Biochemist: The target is a MerR family transcriptional regulator from Novosphingobium.

Target sequence: MRDATHQRIAVVLEELALEVEDLGGRLCTDMDVAARHMDVLQAIDLIAQKQRSLARLLEADCPITAIEQIGLDVLRDRMRMFH

Starting nanobody, numbered sequentially along the chain: QVQLVETGGGLVQPGGSLRLSCTASGFTFSDYGMRWVRQAPGKGLEWLSGIFPSPAMKTYADSVKGRFTISRDNAKNTLYLQMNSLQPDDTAVYFCAAVDYGQGRNFGDVDAFDYWGQGTQVTVSS

Predicted structure:
């Protein structure tokens, strides 16, 4: 899984994760948002982490090993189901 | 076994700085939100700062905003608190704590964090 198309998709996914994290980081500086919308901030964080995990899978030399390294339980279990 | 170990505490003069570290083992550090709390002598716990698994996502209590900076290095399983402009009122035992994102996302139902460190003493005195 290392052709040029997969590598380009991985780069774009990583860029997307950084954009999502930047949005989340800016929202976290607002005390009202942090106090009232912690669940939304957690969702933003999870989206970014899923994007990073998928980017790593697209770059991996060994997809099976990379799936086992995923830190998010739900995503790891879902990826295990596909292989 | 899960462990959180705080280091870097000590005695510092007013206006000084300290950097606390919290090293984690026994769990997947990158899945957890991390927190710093403190307990001054004879007082209850005071939440200071939190950081999401995404290190750019940080929150601060008003009492420390602008003076303290939370950060994490997921590759080293380490949480940090940079404390600047310290004053005598910052004297306390400082704890790191973890909240599990991967399981039991009972965010609103849990008043206590999943894991706690032993604490490190910070004393600000002339």
């Amino acid at each position: 899984m290392r052709d040029a198309t997969h590598q380009r998709i991985a780069v774009v996914l990583e860029e997307l994760a950084l954009e999502v994290e930047d949005l989340g980081g800016r929202l976290c500086t607002d005390m009202d948002v942090a106090a009232r919308h912690m669940d939304v901030l957690q969702a933003i964080d999870l989206i970014a982490q899923k994007q990073r995990s998928l980017a790593r899978l697209l770059e991996a030399d060994c997809p099976i090993t990379a799936i086992e390294q995923i830190g998010l339980d739900v995503l790891r279990d879902r990826m295990r189901m596909f292989h | 076994q899960v462990q959180l170990v705080e280091t870097g505490g000590g005695l510092v003069q007013p206006g000084g700085s300290l950097r606390l570290s919290c090293t984690a083992s026994g769990f997947t550090f990158s899945d957890y939100g991390m927190r710093w709390v403190r307990q001054a002598p004879g007082k209850g716990l005071e939440w200071l700062s939190g950081i999401f698994p995404s290190p750019a996502m940080k929150t601060y209590a008003d009492s420390v905003k602008g003076r303290f900076t939370i950060s994490r290095d997921n590759a080293k399983n380490t949480l940090y608190l940079q404390m600047n402009s310290l004053q005598p009122d910052d004297t306390a035992v400082y704890f790191c704590a973890a909240v599990d994102y991967g399981q039991g996302r009972n965010f609103g139902d849990v008043d206590a964090f999943d894991y706690w460190g032993q604490g490190t003493q910070v004393t600000v005195s002339s």

Structural biologist: All structures and binding effects here are computed predictions, not measurements.

Biochemist: Is it correct that S54H+M57V+R105W outperforms the starting design?

Structural biologist: No, it is predicted to underperform badly. In the starting binder's CDR2, Ser54 hydrogen-bonds to target Glu21 and Asp45, while Met57 lies against target Gly24, Cys28, Leu41, Ile44 and Asp45. Binder Arg105, in CDR3, has no stable partner. The variant cannot be placed reliably, but histidine may crowd the serine's site and valine may fall short of methionine's reach.

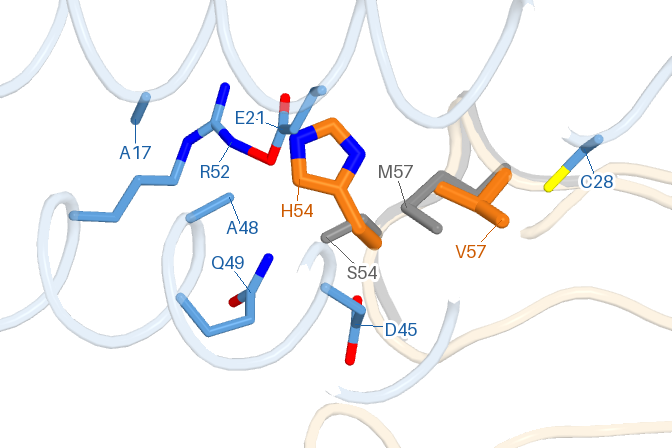
M57V and S54H overlaid on the earlier pose near target Glu21, Cys28 and Asp45, with old side chains gray, new ones orange and target residues blue. Only one of the repeated predictions is pictured each time, with dashes for its possible hydrogen bonds; the description keeps to bonds found in a majority of the models.

Biochemist: Does F52Y undermine what the running best already does well?

Structural biologist: Yes, it undermines predicted binding. Binder Phe52, in CDR2, rests against Cys28, Met38, Leu41, Gln42 and Asp45 on the target's helices. Tyrosine adds only a hydroxyl, yet leaves the binding mode uncertain. Perhaps this partly greasy site has no room or partner for that polar group.

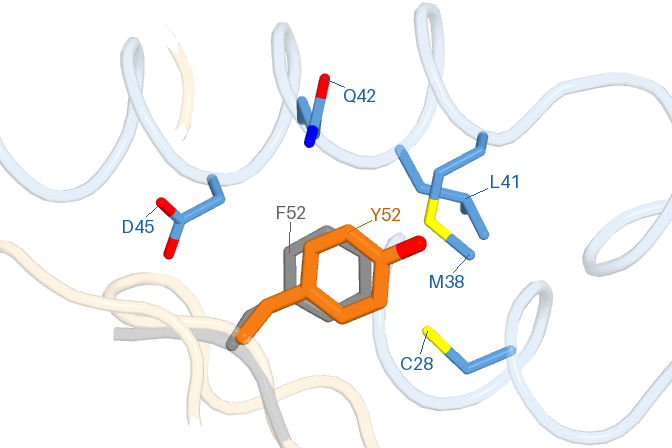
F52Y overlaid on the earlier pose, among target Cys28, Met38 and Leu41.

Biochemist: With F52G, would the binder hold the target more firmly?

Structural biologist: No, far less firmly, by prediction. Glycine removes the entire ring that lies against target Met38, Leu41 and their neighbours, and no dependable arrangement emerges. Lost hydrophobic burial is the likely cost, possibly with a floppier loop.

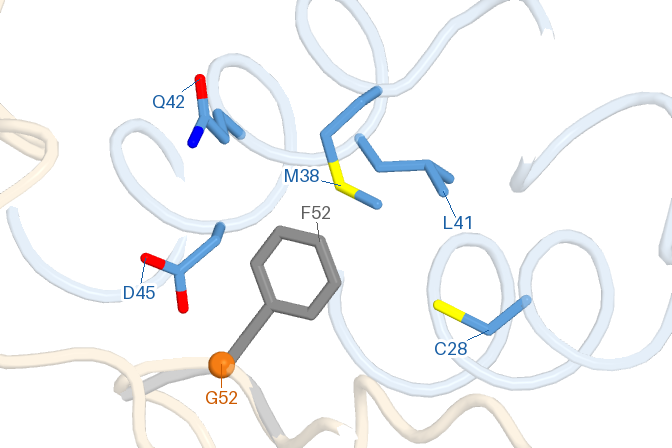
F52G overlaid on the earlier pose, beside target Met38, Leu41 and Gln42.

Biochemist: Does D31N+F52Y+M57R improve recognition of the target?

Structural biologist: No, predicted recognition worsens sharply. Binder Asp31, in CDR1, only grazes target Gly71 and Leu72, whereas Phe52 and Met57 share the patch around target Cys28 and Leu41. The new geometry is uncertain. Tyrosine is already unfavorable alone, and arginine may compound that by bringing charge onto a nonpolar surface.

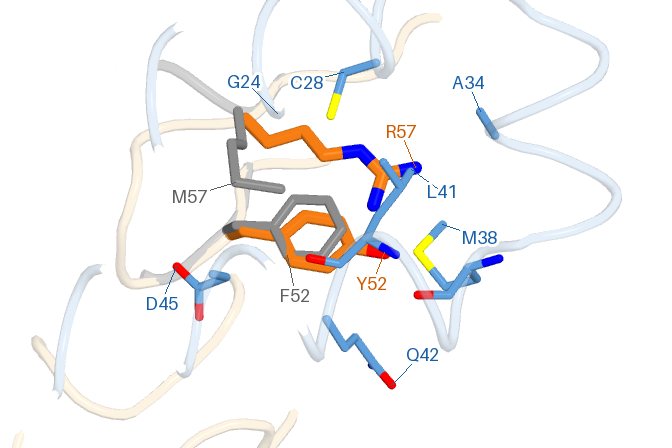
M57R and F52Y overlaid on the earlier pose, near target Gly24, Cys28 and Leu41.

Biochemist: Up, down or flat: how does T28I+F52E+R105K affect binding?

Structural biologist: Far down, in the prediction. Binder Thr28, in CDR1, and Arg105 have no lasting contacts to lose, so suspicion falls on replacing Phe52 with a carboxylate near target Leu41 and the acidic Asp45. That is an inference, since the mutations come together and the variant has no trustworthy placement.

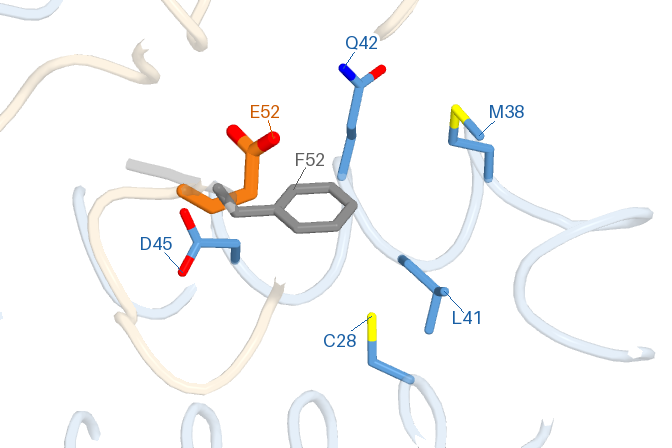
F52E beside target Met38, Leu41 and Asp45.

Biochemist: Does F52M impair binding?

Structural biologist: Yes, modelled binding is impaired. Methionine keeps the hydrophobic character of binder Phe52, but finds no convincing fit against target Met38 and Leu41. Greasiness alone seems insufficient, and the flat, rigid ring probably matters too.

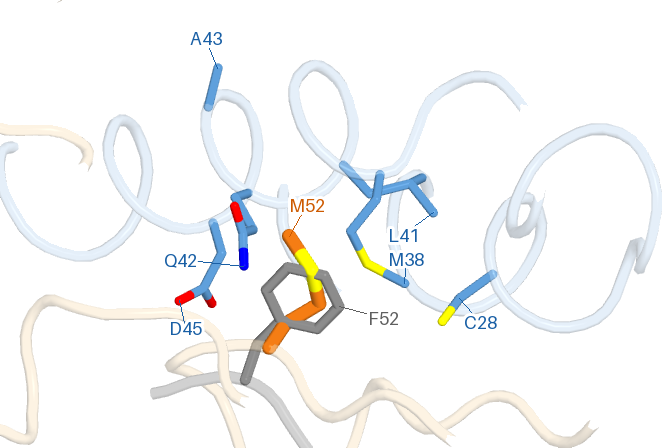
F52M among target Cys28, Met38, Leu41 and Gln42.

Biochemist: Is it correct that G102D outperforms the running best?

Structural biologist: Yes, it is predicted to bind better, and G102D is carried forward. In CDR3, binder Gly102 only brushes target Asp73. Aspartate leans on Leu72 in that target loop and hydrogen-bonds to the Asp73 backbone, while binder Arg105 gains a backbone hydrogen bond to target Gln42. These gains apparently outweigh having the two aspartates' negative charges close together.

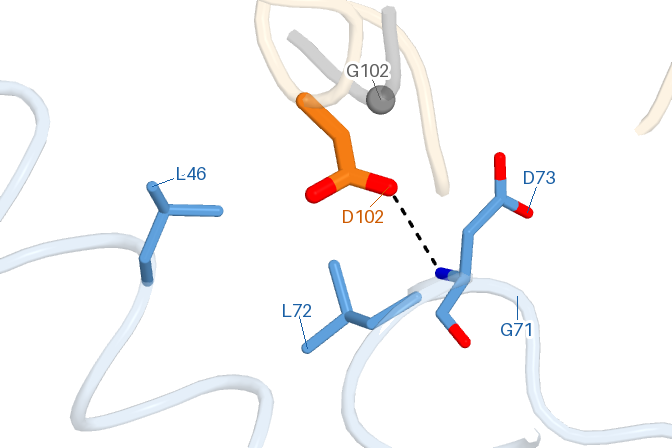
G102D beside target Gly71, Leu72 and Asp73.

Biochemist: Does D31G+Y101F+G108H undermine the running best?

Structural biologist: Yes, predicted binding suffers. In CDR3, binder Phe101 keeps tyrosine's packing against target Gln42, Asp45 and Leu46 but loses its hydrogen bond to Asp45. Binder positions 31 and 108 give up only glancing contacts. Hydrogen bonds also disappear from binder Lys65, Gln103 and Phe107 to target Thr29, Asp73 and Gln42, respectively. The missing hydroxyl plausibly contributes, though its effect is not isolated.

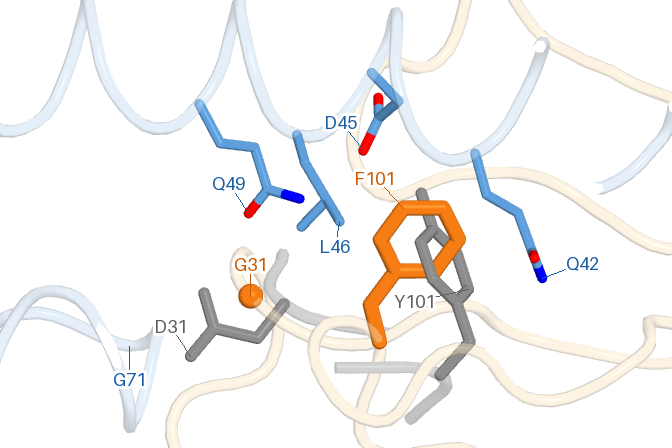
Y101F and D31G with target Gln42, Asp45, Leu46 and Gln49.

Biochemist: Would F52L+D102R+G108P give a firmer hold?

Structural biologist: No, a much weaker one is expected. The binder loses the Phe52 ring, reverses the charge of Asp102 beside target Leu72 and Asp73, and puts rigid proline where Gly108 skims target Met38 and Gln42. Any of these could hurt, and without a reliable structure the blame cannot be divided.

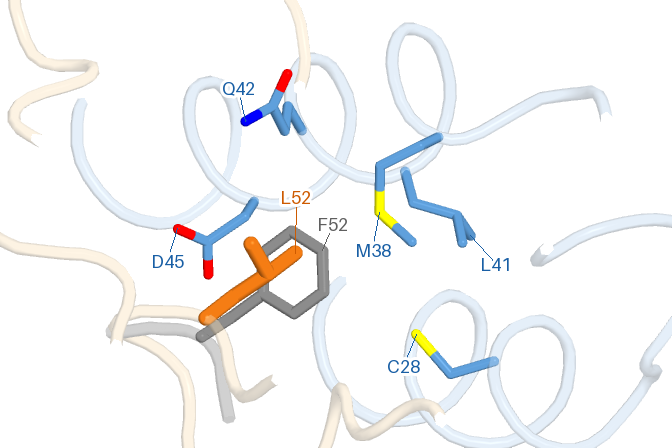
F52L among target Cys28, Met38 and Leu41.

Biochemist: Does G108F confer improved recognition?

Structural biologist: No, computed recognition worsens. Where glycine hardly meets the target, binder Phe108 now covers target Met31, Ala34 and Met38, but neighbouring binder Phe107 stops packing against target Gln42. A ring suits that nonpolar patch chemically, so the cost may lie in how the surrounding loop accommodates it.

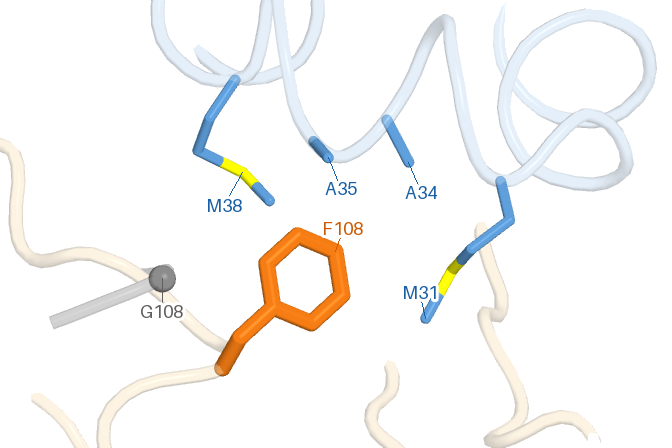
G108F with target Met31, Ala34, Ala35 and Met38.

Biochemist: Up, down or flat for F107I?

Structural biologist: Down, as modelled. Binder Phe107, in CDR3, lies against target Met38 and Gln42, and its backbone hydrogen-bonds to Gln42. Isoleucine retains only Met38, and the bond from binder Gln103 to target Asp73 also goes. The branched hydrocarbon may seat this loop less well.

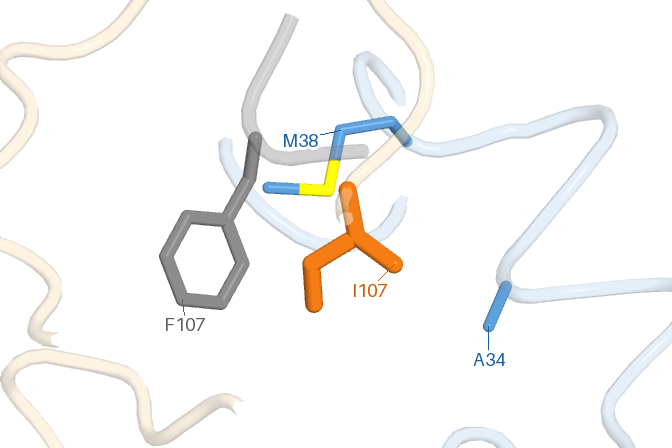
F107I near target Ala34 and Met38, with the old binder overlaid on the new pose.

Biochemist: Does D31A+S54R+R105Q impair binding?

Structural biologist: Yes, severely, according to the prediction. Binder Asp31 has only faint contacts, and Arg105 bonds to target Gln42 through its backbone, which glutamine could also supply. Ser54, however, hydrogen-bonds to target Glu21 and Asp45. Arginine complements their charge but may be too large for the site. The variant has no well-defined placement, so this remains conjecture.

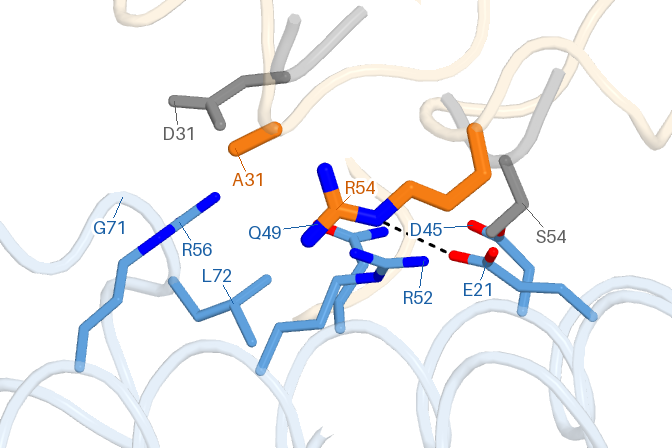
S54R and D31A with target Glu21, Asp45, Gln49 and Gly71.

Biochemist: Is it fair to say that F107L outperforms the running best?

Structural biologist: No, it is predicted to underperform. Like isoleucine, leucine keeps target Met38 and lets go of Gln42. Binder Tyr101 gains a backbone hydrogen bond to that glutamine, but binder Asp102 loses its hold on target Leu72 and Asp73, and binder Lys65 its bond to target Thr29. The disturbance seems to spread beyond the mutated site.

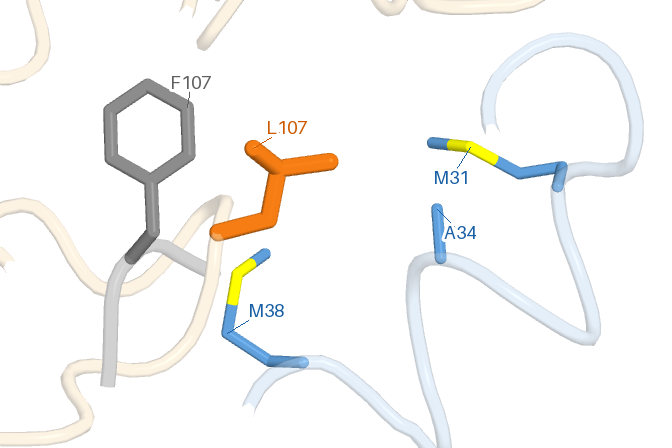
F107L near target Met31, Ala34 and Met38, with the old binder overlaid on the new pose.

Biochemist: Does F107T undermine what the running best does well?

Structural biologist: No, it roughly keeps pace in the prediction, though it is not carried forward. Threonine gives up target Met38 but keeps the packing and backbone bond with Gln42, adding a side-chain hydrogen bond there. Binder Asp102 gains contacts with target Asp73 and Val74, while binder Phe52 loses target Cys28 and binder Gln103 its bond to Asp73. Engaging Gln42 may be why threonine fares better than isoleucine or leucine.

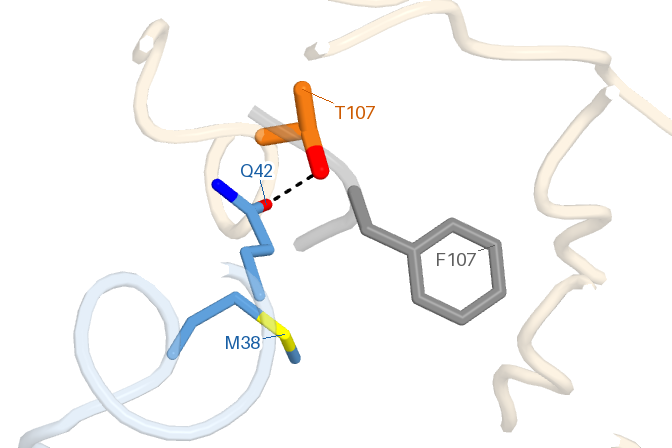
F107T beside target Met38 and Gln42.

Biochemist: With P53L+G108F+A112E, would the binder hold on more firmly?

Structural biologist: Yes, a firmer hold is predicted, and all three join G102D in the running best. In CDR2, binder Pro53 rests against target Asp45 and Gln49. Leucine keeps Gln49 and makes a backbone hydrogen bond to Asp45, plausibly through the amide hydrogen that proline lacks. Binder Phe108 covers target Ala34, Ala35 and Met38, while CDR3 position 112 has no steady partner before or after. Binder Asp102 loses its contacts with target Leu72 and Asp73, but also the nearby like charge. G108F alone is unfavorable, so its companions seem to matter, though neither can be singled out.

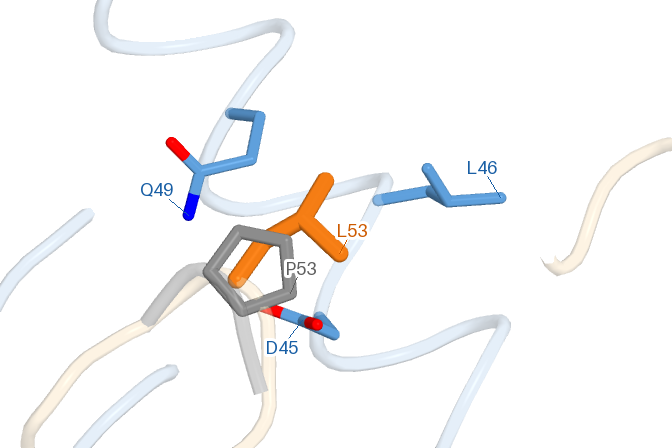
P53L beside target Asp45, Leu46 and Gln49.

Biochemist: Does D31N+V99Q+V110P improve recognition?

Structural biologist: Yes, predicted recognition improves, and all three are kept. Binder Asp31 merely skims target Gly71, whereas asparagine, whose amide can donate a hydrogen bond, bonds to its backbone. Binder Leu53 also settles against target Asp45. CDR3 positions 99 and 110 make no lasting target contact in either design, so contacts do not explain any part they play, and the credit stays with the group.

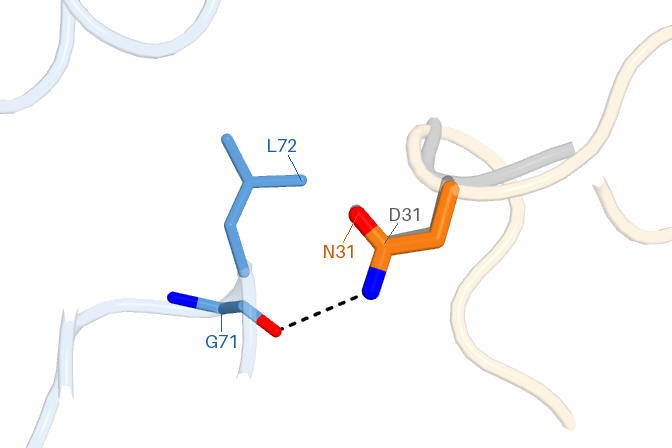
D31N beside target Gly71 and Leu72.

Biochemist: Which design is best overall?

Structural biologist: The one carrying D31N+P53L+V99Q+G102D+G108F+V110P+A112E. It is predicted to bind far better than the start, with moderate confidence in its modelled interface.

Final sequence: QVQLVETGGGLVQPGGSLRLSCTASGFTFSNYGMRWVRQAPGKGLEWLSGIFLSPAMKTYADSVKGRFTISRDNAKNTLYLQMNSLQPDDTAVYFCAAQDYDQGRNFFDPDEFDYWGQGTQVTVSS

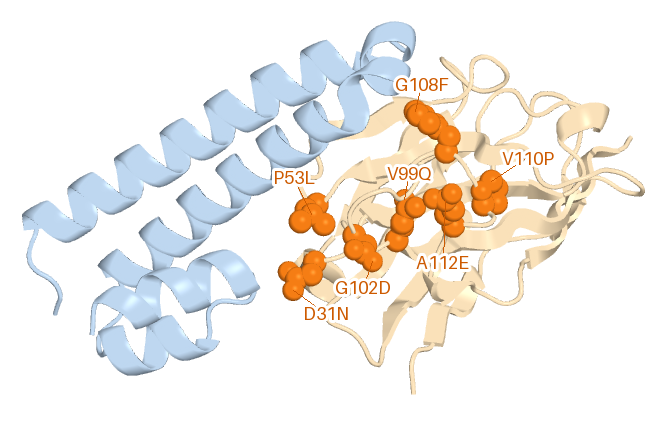
The whole final complex, with the target pale blue, the binder pale orange and side chains that differ from the start as orange spheres.

Biochemist: So what does this target want from a binder?

Structural biologist: The predictions favor hydrophobic packing on the target's helices around Cys28, Met38 and Leu41, supplied by binder Phe52 with Met57 beside it. Tyrosine, methionine and glycine each fall short at position 52. They also favor hydrogen bonds around target Glu21 and Asp45, from a small polar Ser54, the Leu53 backbone and the Tyr101 hydroxyl, although those binder positions change only in combinations.

At the edges, the favored design has binder Asn31 reaching the target's Gly71 backbone and Phe108 covering the patch from target Met31 to Met38, with that ring succeeding only alongside other mutations. Aspartate is favored over glycine at binder position 102, though its initial contacts do not persist. Binder position 107 accepts phenylalanine or threonine, perhaps because both can reach target Gln42, although the final Phe107 touches only Met38.

The predictions argue against replacing binder Phe52 and against isoleucine or leucine at 107. More tentatively, they disfavor bulk at 54, a short or charged side chain at 57, and losing the hydroxyl at 101.